# Shaping a minibinder for MJ0298

The target is MJ0298, an uncharacterized protein from the archaeon Methanocaldococcus jannaschii; the sequence shown may be one domain of it.

Target sequence: MKALILYKSIHHKNTEKIAKTIADELNADIYNIDKVSPDIIENYDLIGFGSGIYFGKHHKSIFKFLDKISKTNKKAFIFSTAGFPFLKSMFHKELRDKLKSKGFEILGEFCCKGYHTYGIFKLFGGLNKNHPNEDDIKKAKEFAKSILKN

The binder is a helical miniprotein of 92 residues.

Starting sequence: GVEKEIDKNFKKILKYYRYLKKKGYEKEAGVTEKDFDKLYKKIKKSKNKKKIAKRLRQFAAAISEAIAAGQLKLAAMIVKELAKQIAEIASQ

Structure prediction before any mutation:
């Protein structure tokens, strides 16, 4: 199964670090989603989409990319970094729905803590300082392995 | 103990909900005062009170941070997710 990971990472490279970890485990090609044409997905069987969580959902770059592709029957997975990972189901809802509307079969979803300096937390050194940490990386590897088994 | 922690954080969350309702976000929260009464009754009957206590603490923190950041619509959406997750845990 030929895999591609498309990510958007803005602050502190949180999502890039997780994207690279998953890509290494899947032996996947990896690109910043802003740097590639939507046509790239035609060369792959499995596409991972990921970003930080902004205003309760993935970065708009992910959605703009998906707006430019036709319906497909490819496989996908979703990943994110967030201040509150226990809210993964809520944070991923819009992207999950968008991918399903495009015909993707979603194999799994992953979210871990990321370092955020948004709003008032900038004054206090941020939220989740030192994340993603080694435990987060281990969990990302386990997630990637679970995707390979399906 | 666990019962007191549940009551403390449930009170905080209800206070946040009432604030959000007053600010016009009841629709986004997707729950009513009556829904909170029903949820509380489910919590009191649940055998998963330790898990519920932890999750209520996490939700109280997340709602508080969204409000402090001025993201009231997001705070209301977190309240909606709270109602879903706590009801699920209480039913296990």
């Amino acid at each position: 199964m030929k895999a591609l990971i498309l990510y958007k990472s803005i602050h502190h490279k949180n999502t890039e670090k997780i994207a690279k970890t998953i890509a290494d485990e899947l032996n996947a090609d990896i690109y910043n989603i802003d740097k590639v044409s939507p046509d790239i997905i035609e060369n792959y069987d499995l596409i991972g989409f990921g970003s930080g969580i902004y205003f309760g959902k993935h970065h708009k770059s992910i959605f703009k990319f998906l707006d430019k592709i036709s319906k497909t029957n490819k496989k996908a997975f979703i990943f994110s970094t967030a201040g509150f990972p226990f809210l993964k189901s809520m944070f991923h809802k819009e992207l999950r729905d968008k991918l399903k509307s495009k015909g993707f079969e979603i194999l799994g979803e992953f979210c871990c803590k990321g370092y955020h300096t948004y709003g008032i937390f900038k004054l206090f050194g941020g939220l989740n300082k030192n994340h993603p940490n080694e435990d987060d990386i281990k969990k990302a590897k386990e997630f990637a392995k679970s995707i390979l088994k399906n | 103990g666990v019962e007191k922690e549940i009551d403390k954080n449930f009170k905080k969350i209800l206070k946040y909900y009432r604030y959000l309702k007053k600010k016009g976000y009841e629709k986004e929260a997707g729950v009513t005062e009556k829904d909170f009464d029903k949820l509380y009754k489910k919590i009191k009957k649940s055998k998963n009170k330790k898990k519920i206590a932890k999750r209520l603490r996490q939700f109280a923190a997340a709602i508080s941070e969204a409000i402090a950041a001025g993201q009231l619509k997001l705070a209301a959406m977190i309240v909606k997710e709270l109602a879903k997750q706590i009801a699920e845990i209480a039913s296990q």

The target site is hydrophobic, with F55, G56, F84, F86, L87, I120, F121 and L127 in loops and M90 in a helix. The binder faces it with helices 4 and 5 and the loop between them. All structures and binding effects here come from computation, so none should be taken as an experimental result.

Each mutant is made from, and compared with, the best design so far, called the incumbent. Mutations are always in the binder.

## 1. Positions 58 and 85

Binder Q58 lies against target F86, and binder Q85 hydrogen-bonds to that residue's backbone. With Q to P at position 58 and Q to E at position 85, is binding tightened or loosened?

Greatly loosened, by the look of the prediction, and no reliable bound arrangement emerges. Proline may distort helix 4, and glutamate cannot donate a hydrogen bond as glutamine can. Either could be responsible.

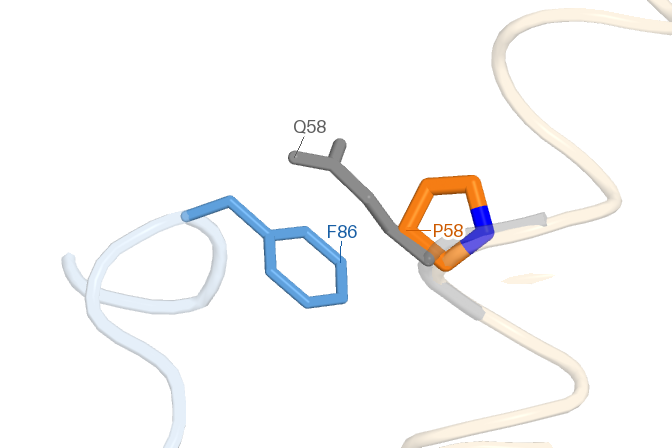
Q to P at position 58 is shown near target F86, with the old side chain gray, the new one orange and target residues blue. Here and below, any dashes link polar atoms that lie close in one sampled model; only those that persist from model to model count as bonds in the text.

## 2. Positions 65 and 74

Binder E65 touches target F84 and F121, while L74 touches target F55. Is the binder worse than the incumbent after E to V at position 65 and L to F at position 74?

No, it is predicted to bind about the same. V65 keeps the old partners, and F74 adds target G56, M90 and F91. However, binder Q71 loses target F55 and binder I78 loses target M90, so the changes may cancel.

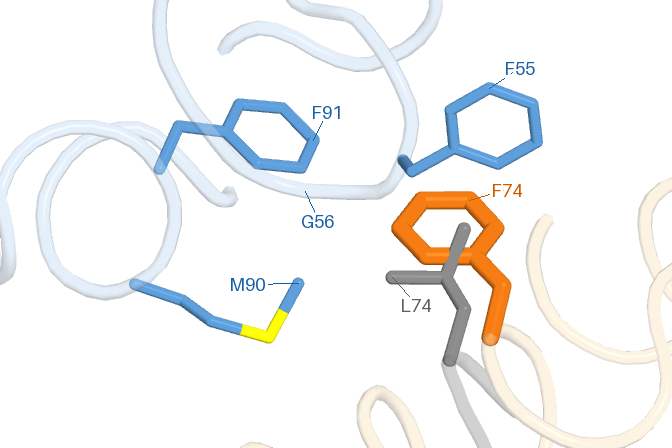
L to F at position 74 appears with target F55, G56, M90 and F91.

## 3. Positions 58, 74, 81 and 85

This mutant has Q to Y at positions 58 and 85, both beside target F86; L to N at position 74, beside target F55; and E to F at position 81, beside target L87 and M90. Is affinity left intact?

No, predicted affinity drops sharply, and the binder cannot be placed with confidence. The new rings may crowd the interface, and asparagine may be too polar to replace leucine.

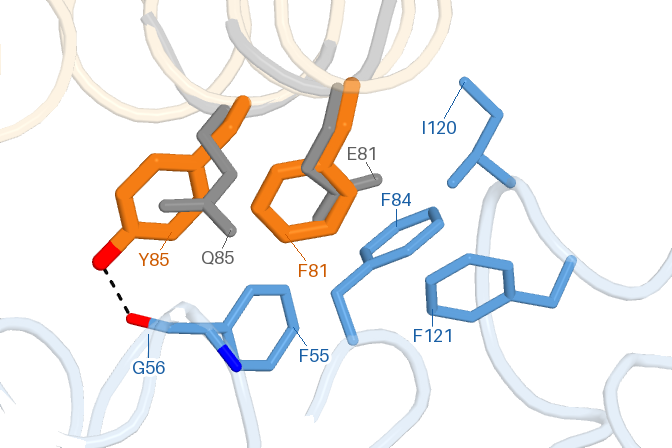
E to F at position 81 and Q to Y at position 85 appear with target F55, G56, F84, I120 and F121, the old binder overlaid on the new pose.

## 4. Positions 51, 59, 65 and 87

Binder F59 touches target F86 and L87, E65 touches target F84 and F121, and K51 and A87 have no lasting contact. Do K to R at position 51, F to L at 59, E to T at 65 and A to T at 87 weaken binding?

No, modelled binding looks unaffected. T65 keeps its partners and the smaller L59 loses target L87, while binder M77 replaces I78 against target M90. The remaining contacts seem to suffice.

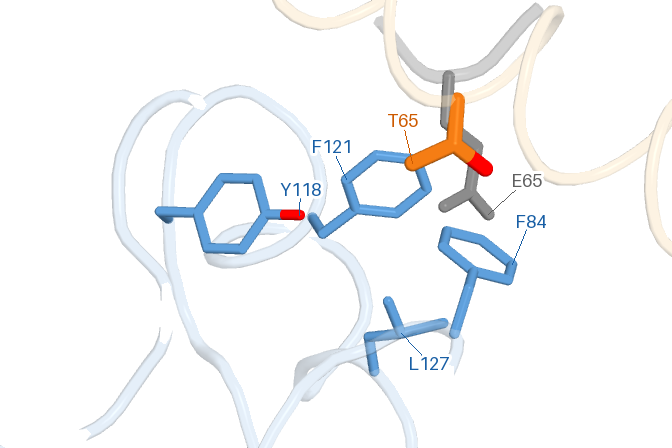
E to T at position 65 appears with target F84, Y118, F121 and L127.

## 5. Positions 58 and 74

Binder Q58 rests on target F86, and L74 on target F55. Is Q to E at position 58 with L to F at position 74 a gain, a loss or neutral for binding?

Neutral, as computed. E58 stays on target F86, while F74 trades target F55 for G56, M90, F91 and I120. The binder shifts, with helix 4 meeting target L123 and F124, and apparently gives up as much as it gains.

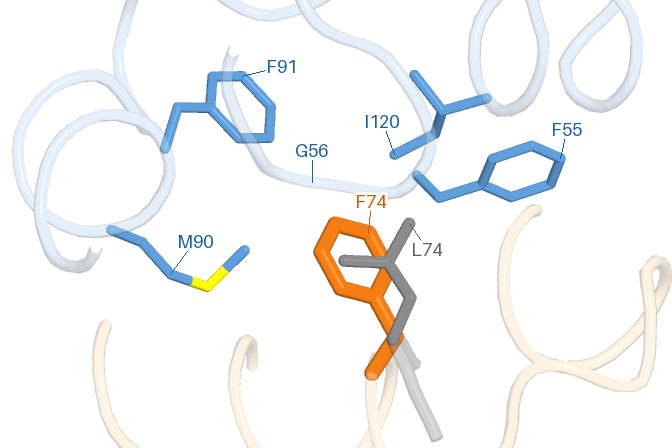
L to F at position 74 appears with target F55, G56, M90, F91 and I120.

## 6. Positions 65 and 81

Binder E65 meets target F84 and F121, and E81 meets target L87 and M90. How should E to Y at position 65 with E to V at position 81 rank against the incumbent?

Level with it in predicted binding. Y65 adds target L127 and a hydrogen bond to target H116. The shorter V81 loses target L87 and binder Q85 loses its hydrogen bond, perhaps offsetting those additions.

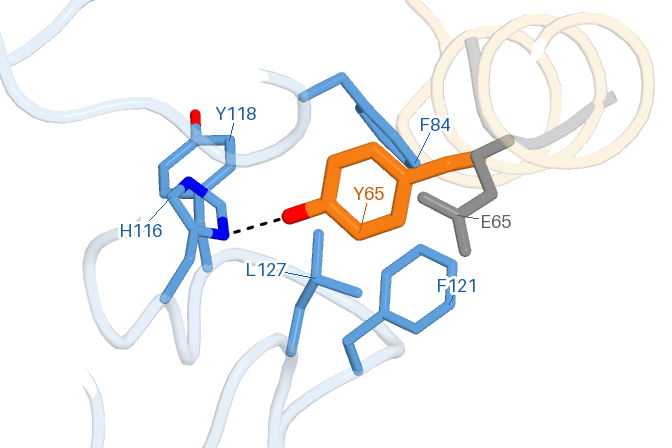
E to Y at position 65 appears with target F84, H116, Y118, F121 and L127.

## 7. Positions 58, 61, 62 and 65

Along helix 4, Q58 touches target F86, A62 and E65 touch target F84, and A61 grazes it; E65 also meets target F121. With Q to I at position 58, A to L at 61 and 62, and E to V at 65, is binding tightened or loosened?

Loosened, the prediction suggests. L62 reaches target F124 and V65 reaches target I120, but binder Q71 and I78 lose target F55 and L87, respectively. Leucines in place of small alanines may change how the helices sit.

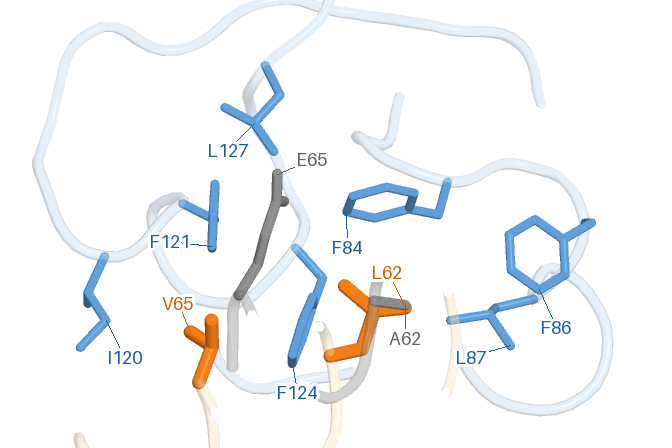
A to L at position 62 and E to V at position 65 appear with target residues including F84, I120, F121 and F124.

## 8. Positions 30, 58, 74 and 85

Binder Q58 and Q85 contact target F86, L74 contacts target F55, and loop residue G30 has no regular partner. Is the binder worse after G to D at position 30, Q to E at 58 and 85, and L to F at 74?

Yes, it is expected to bind far worse, with no dependable placement. The mutations at 58 and 74 were neutral together in mutant 5, which points to D30 or E85. The loop may need glycine's flexibility, or the interface may need Q85's hydrogen bond.

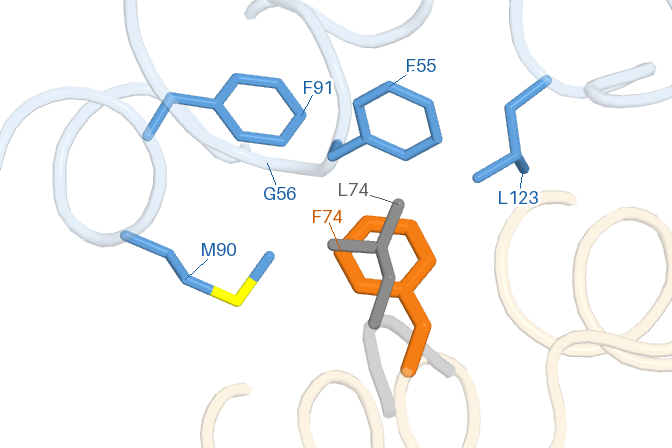
L to F at position 74 appears with target F55, G56, M90, F91 and L123.

## 9. Positions 58 and 59

Binder Q58 and F59 share target F86, and F59 also reaches target L87. Do Q to E at position 58 and F to M at position 59 leave affinity intact?

No, computed affinity drops. Both residues keep target F86, but M59 loses target L87. Leucine lost that contact in mutant 4 with no overall penalty, so the contacts alone do not explain the drop.

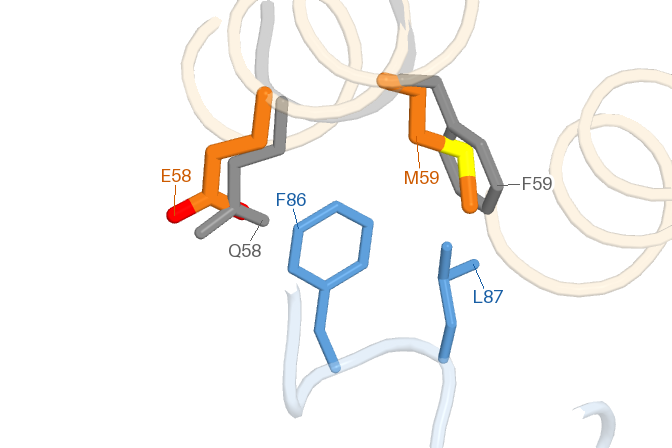
F to M at position 59 and Q to E at position 58 appear with target F86 and L87.

## 10. Positions 58 and 65

Binder Q58 sits against target F86, and E65 against target F84 and F121. Do Q to E at position 58 and E to F at position 65 weaken binding?

No, they are predicted to strengthen it, and this mutant becomes the incumbent. Both positions keep their partners. A phenylalanine plausibly suits the aromatic patch better than a charged glutamate, but V, T and Y brought no gain in other combinations, and neither mutation can be credited alone.

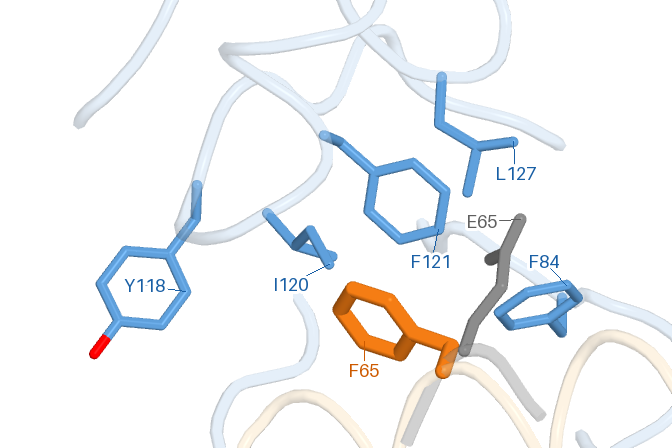
E to F at position 65 appears with target F84, Y118, I120, F121 and L127.

## 11. Positions 4 and 83

Neither K4 in binder helix 1 nor A83 in helix 5 consistently touches the target. Is K to E at position 4 with A to P at position 83 a gain, a loss or neutral?

A predicted gain, and both mutations are carried forward. Neither new residue engages the target, so contacts offer no explanation. Proline usually disrupts helices, which makes this a poor basis for a general rule.

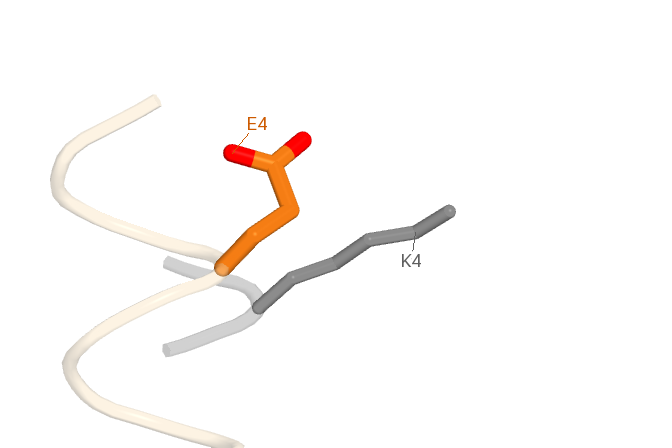
K to E at position 4 is shown, with no target residue near enough to draw.

## 12. Positions 5, 14, 18 and 57

Helix 1 receives E to A at position 5, L to K at 14 and R to K at 18, and helix 4 receives R to K at 57. None of the old residues holds a target contact. How should this mutant rank against the incumbent?

Above it in modelled binding, so it becomes the incumbent. The new residues also lack lasting contacts. An indirect effect through fold or surface charge is possible.

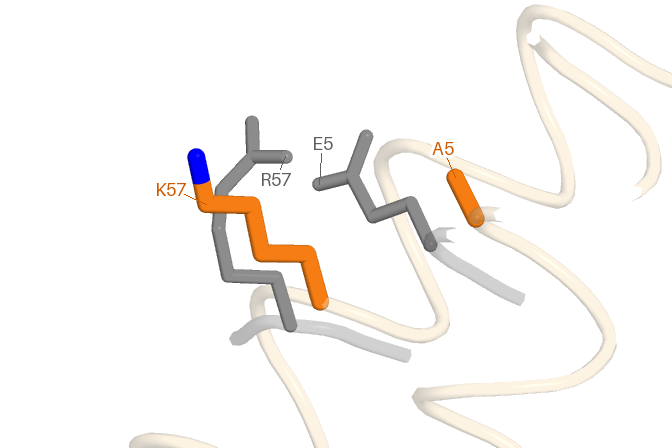
E to A at position 5 and R to K at position 57 are shown, with no target residue near enough to draw.

## 13. Positions 68 and 78

Binder A68 has no regular partner, while I78 lies on target L87 and M90. With A to L at position 68 and I to V at position 78, is binding tightened or loosened?

Seemingly neither, as computed. L68 only brushes target I120, and V78 keeps target L87 but loses M90. A slightly smaller hydrophobic residue appears tolerable at 78.

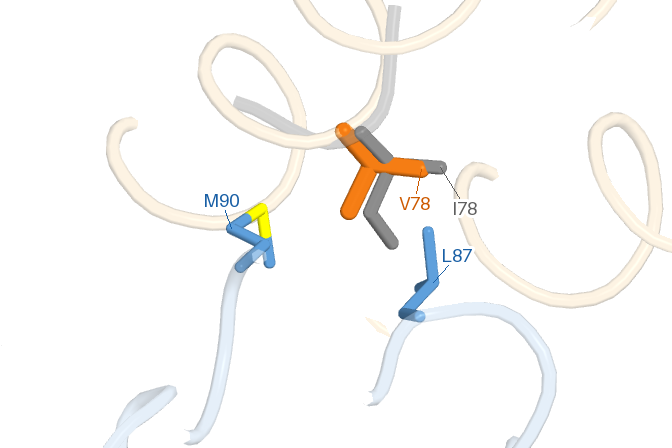
I to V at position 78 appears with target L87 and M90.

## 14. Positions 5, 58, 61 and 69

Binder A5 is off the interface, E58 touches target F86, and A61 and A69 graze target F84 and I120, respectively. Is the binder worse after A to L at position 5, E to I at 58, A to K at 61 and A to E at 69?

Yes, its predicted binding is far worse. K61 presses on target F84 and E69 hydrogen-bonds to the backbone of target I120, but binder F59 loses target L87, and F65 loses target L127, which it reaches in the incumbent. Placing charge against hydrophobic surface may contribute.

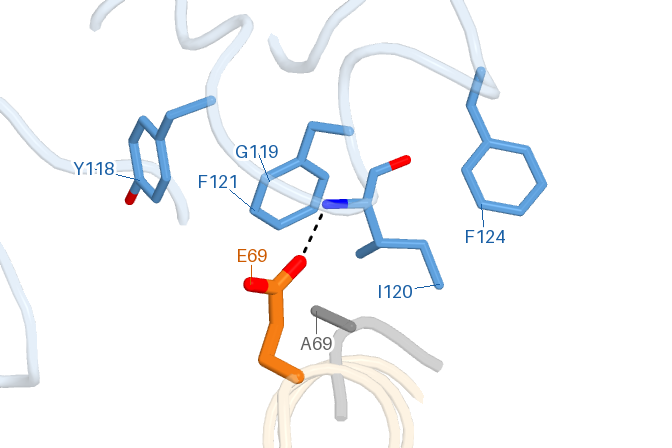
A to E at position 69 appears with target Y118, G119, I120, F121 and F124.

## 15. Positions 61 and 74

Binder A61 skims target F84, and L74 rests on target F55. Do A to W at position 61 and L to Q at position 74 leave affinity intact?

No, modelled affinity falls steeply. W61 contacts target F84 and L127, but Q74 makes only glancing contacts and binder Q71 loses target F55. Polarity at 74, bulk at 61 or both may be the cause.

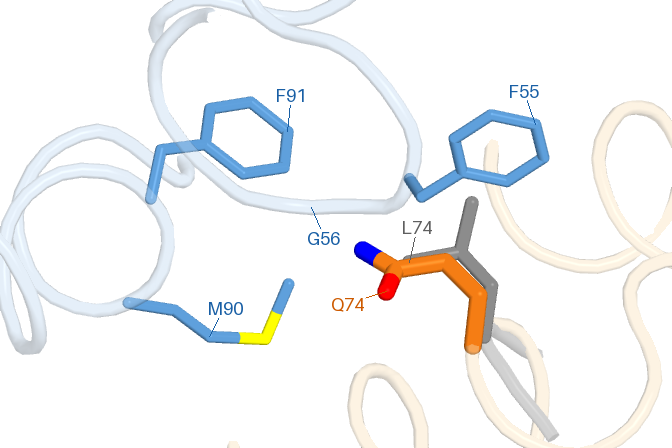
L to Q at position 74 appears with target F55, G56, M90 and F91.

## 16. Positions 65 and 69

Binder F65 touches target F84, F121 and L127, while A69 just reaches target I120. Do F to V at position 65 and A to E at position 69 weaken binding?

No, predicted binding looks unaffected. V65 gives up target L127, while E69 meets target G119 and hydrogen-bonds to the I120 backbone, possibly compensating. E69 alone therefore seems unlikely to explain mutant 14.

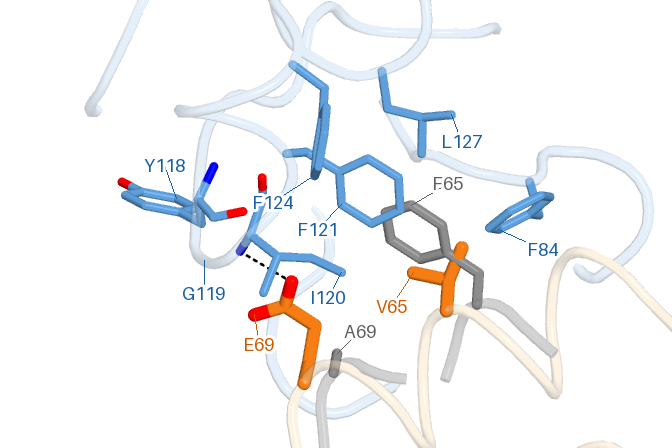
F to V at position 65 and A to E at position 69 appear with target residues including F84, G119, I120, F121 and L127.

## 17. Positions 55 and 61

Binder R55 lies along target F86, and A61 lightly meets target F84. Is R to I at position 55 with A to V at position 61 a gain, a loss or neutral?

A computed loss, although I55 keeps target F86 and V61 sits more firmly on target F84. Arginine's flat, charged end may suit an aromatic ring better, or these beta-branched residues may destabilize helix 4.

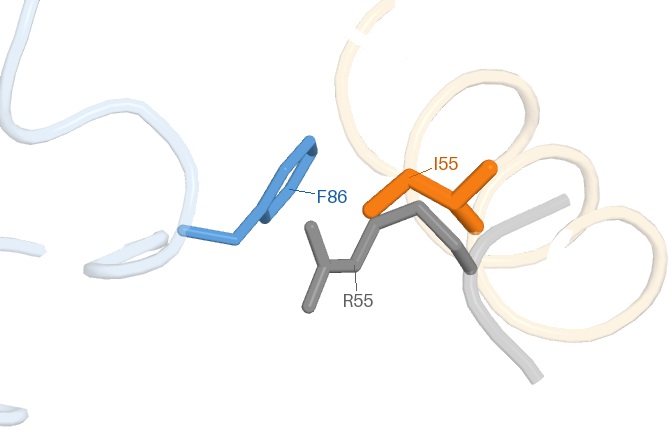
R to I at position 55 appears with target F86.

## 18. Positions 58 and 65

Binder E58 contacts target F86, and F65 contacts target F84, F121 and L127. How should E to Q at position 58 with F to T at position 65 rank against the incumbent?

Level with it, in the prediction. Q58 keeps target F86 and T65 keeps target F84 and F121, while binder E81 loses target M90. Neither E58 nor F65 seems essential in this background.

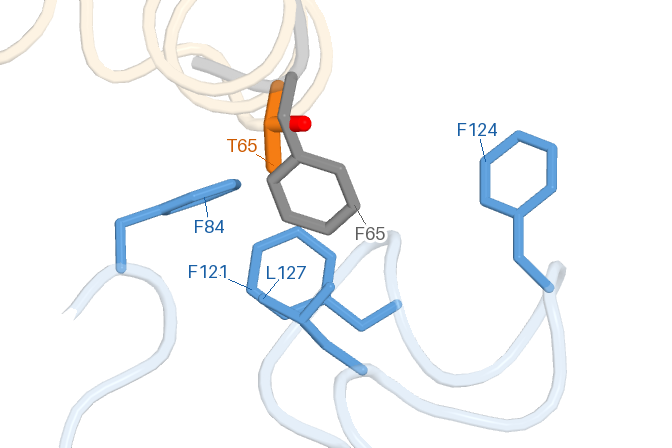
F to T at position 65 appears with target F84, F121, F124 and L127.

## 19. Positions 55 and 58

Binder R55 and E58 both lean on target F86. With R to I at position 55 and E to Y at position 58, is binding tightened or loosened?

Greatly loosened, by the look of the computed result, which gives no trustworthy placement. Losing arginine may hurt, as suspected in mutant 17, and tyrosine may crowd target F86.

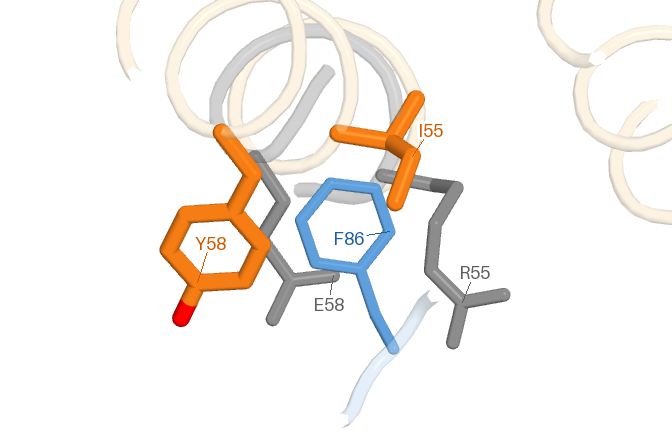
R to I at position 55 and E to Y at position 58 appear with target F86.

## The resulting design

The best design is mutant 12. It carries K to E at position 4, E to A at 5, L to K at 14, R to K at 18 and 57, Q to E at 58, E to F at 65 and A to P at 83. It is predicted to bind far better than the start, with moderate confidence in the modelled interface.

Final sequence: GVEEAIDKNFKKIKKYYKYLKKKGYEKEAGVTEKDFDKLYKKIKKSKNKKKIAKRLKEFAAAISFAIAAGQLKLAAMIVKELPKQIAEIASQ

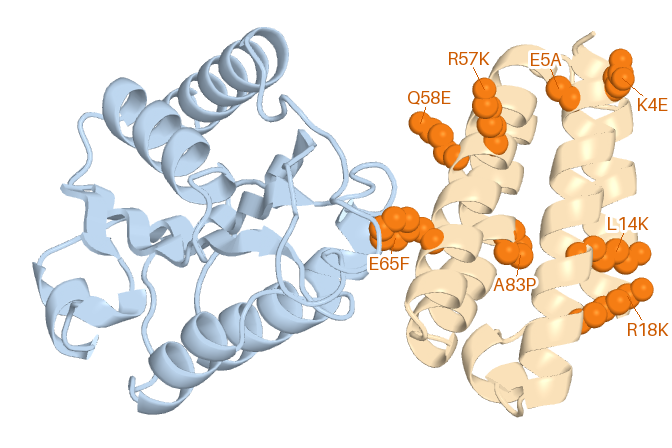
The whole final complex shows the target in pale blue, the binder in pale orange and the side chains that differ from the start as orange spheres.

## What this target wants from a binder

The predictions favor surrounding target F86 with binder R55, E or Q at 58, F59, and a Q85 that hydrogen-bonds to its backbone. Against target F84, they favor small alanines at 61 and 62. At 65, phenylalanine spans target F84, F121 and L127, though V and T hold level in the combinations tried. Binder Q71 and a hydrophobic residue at 74 cover target F55, while I or V at 78 and the long side chain of E81 cover target L87 and M90.

The predictions disfavor mutants that enlarge A61, put a polar residue at 74, place P, I or Y at 58, or replace R55 or Q85. These mutations always came with others, so each warning is an inference. Added contacts often bring no predicted benefit when others are lost, and positions outside the interface deserve attention, since they supply two of the three predicted gains.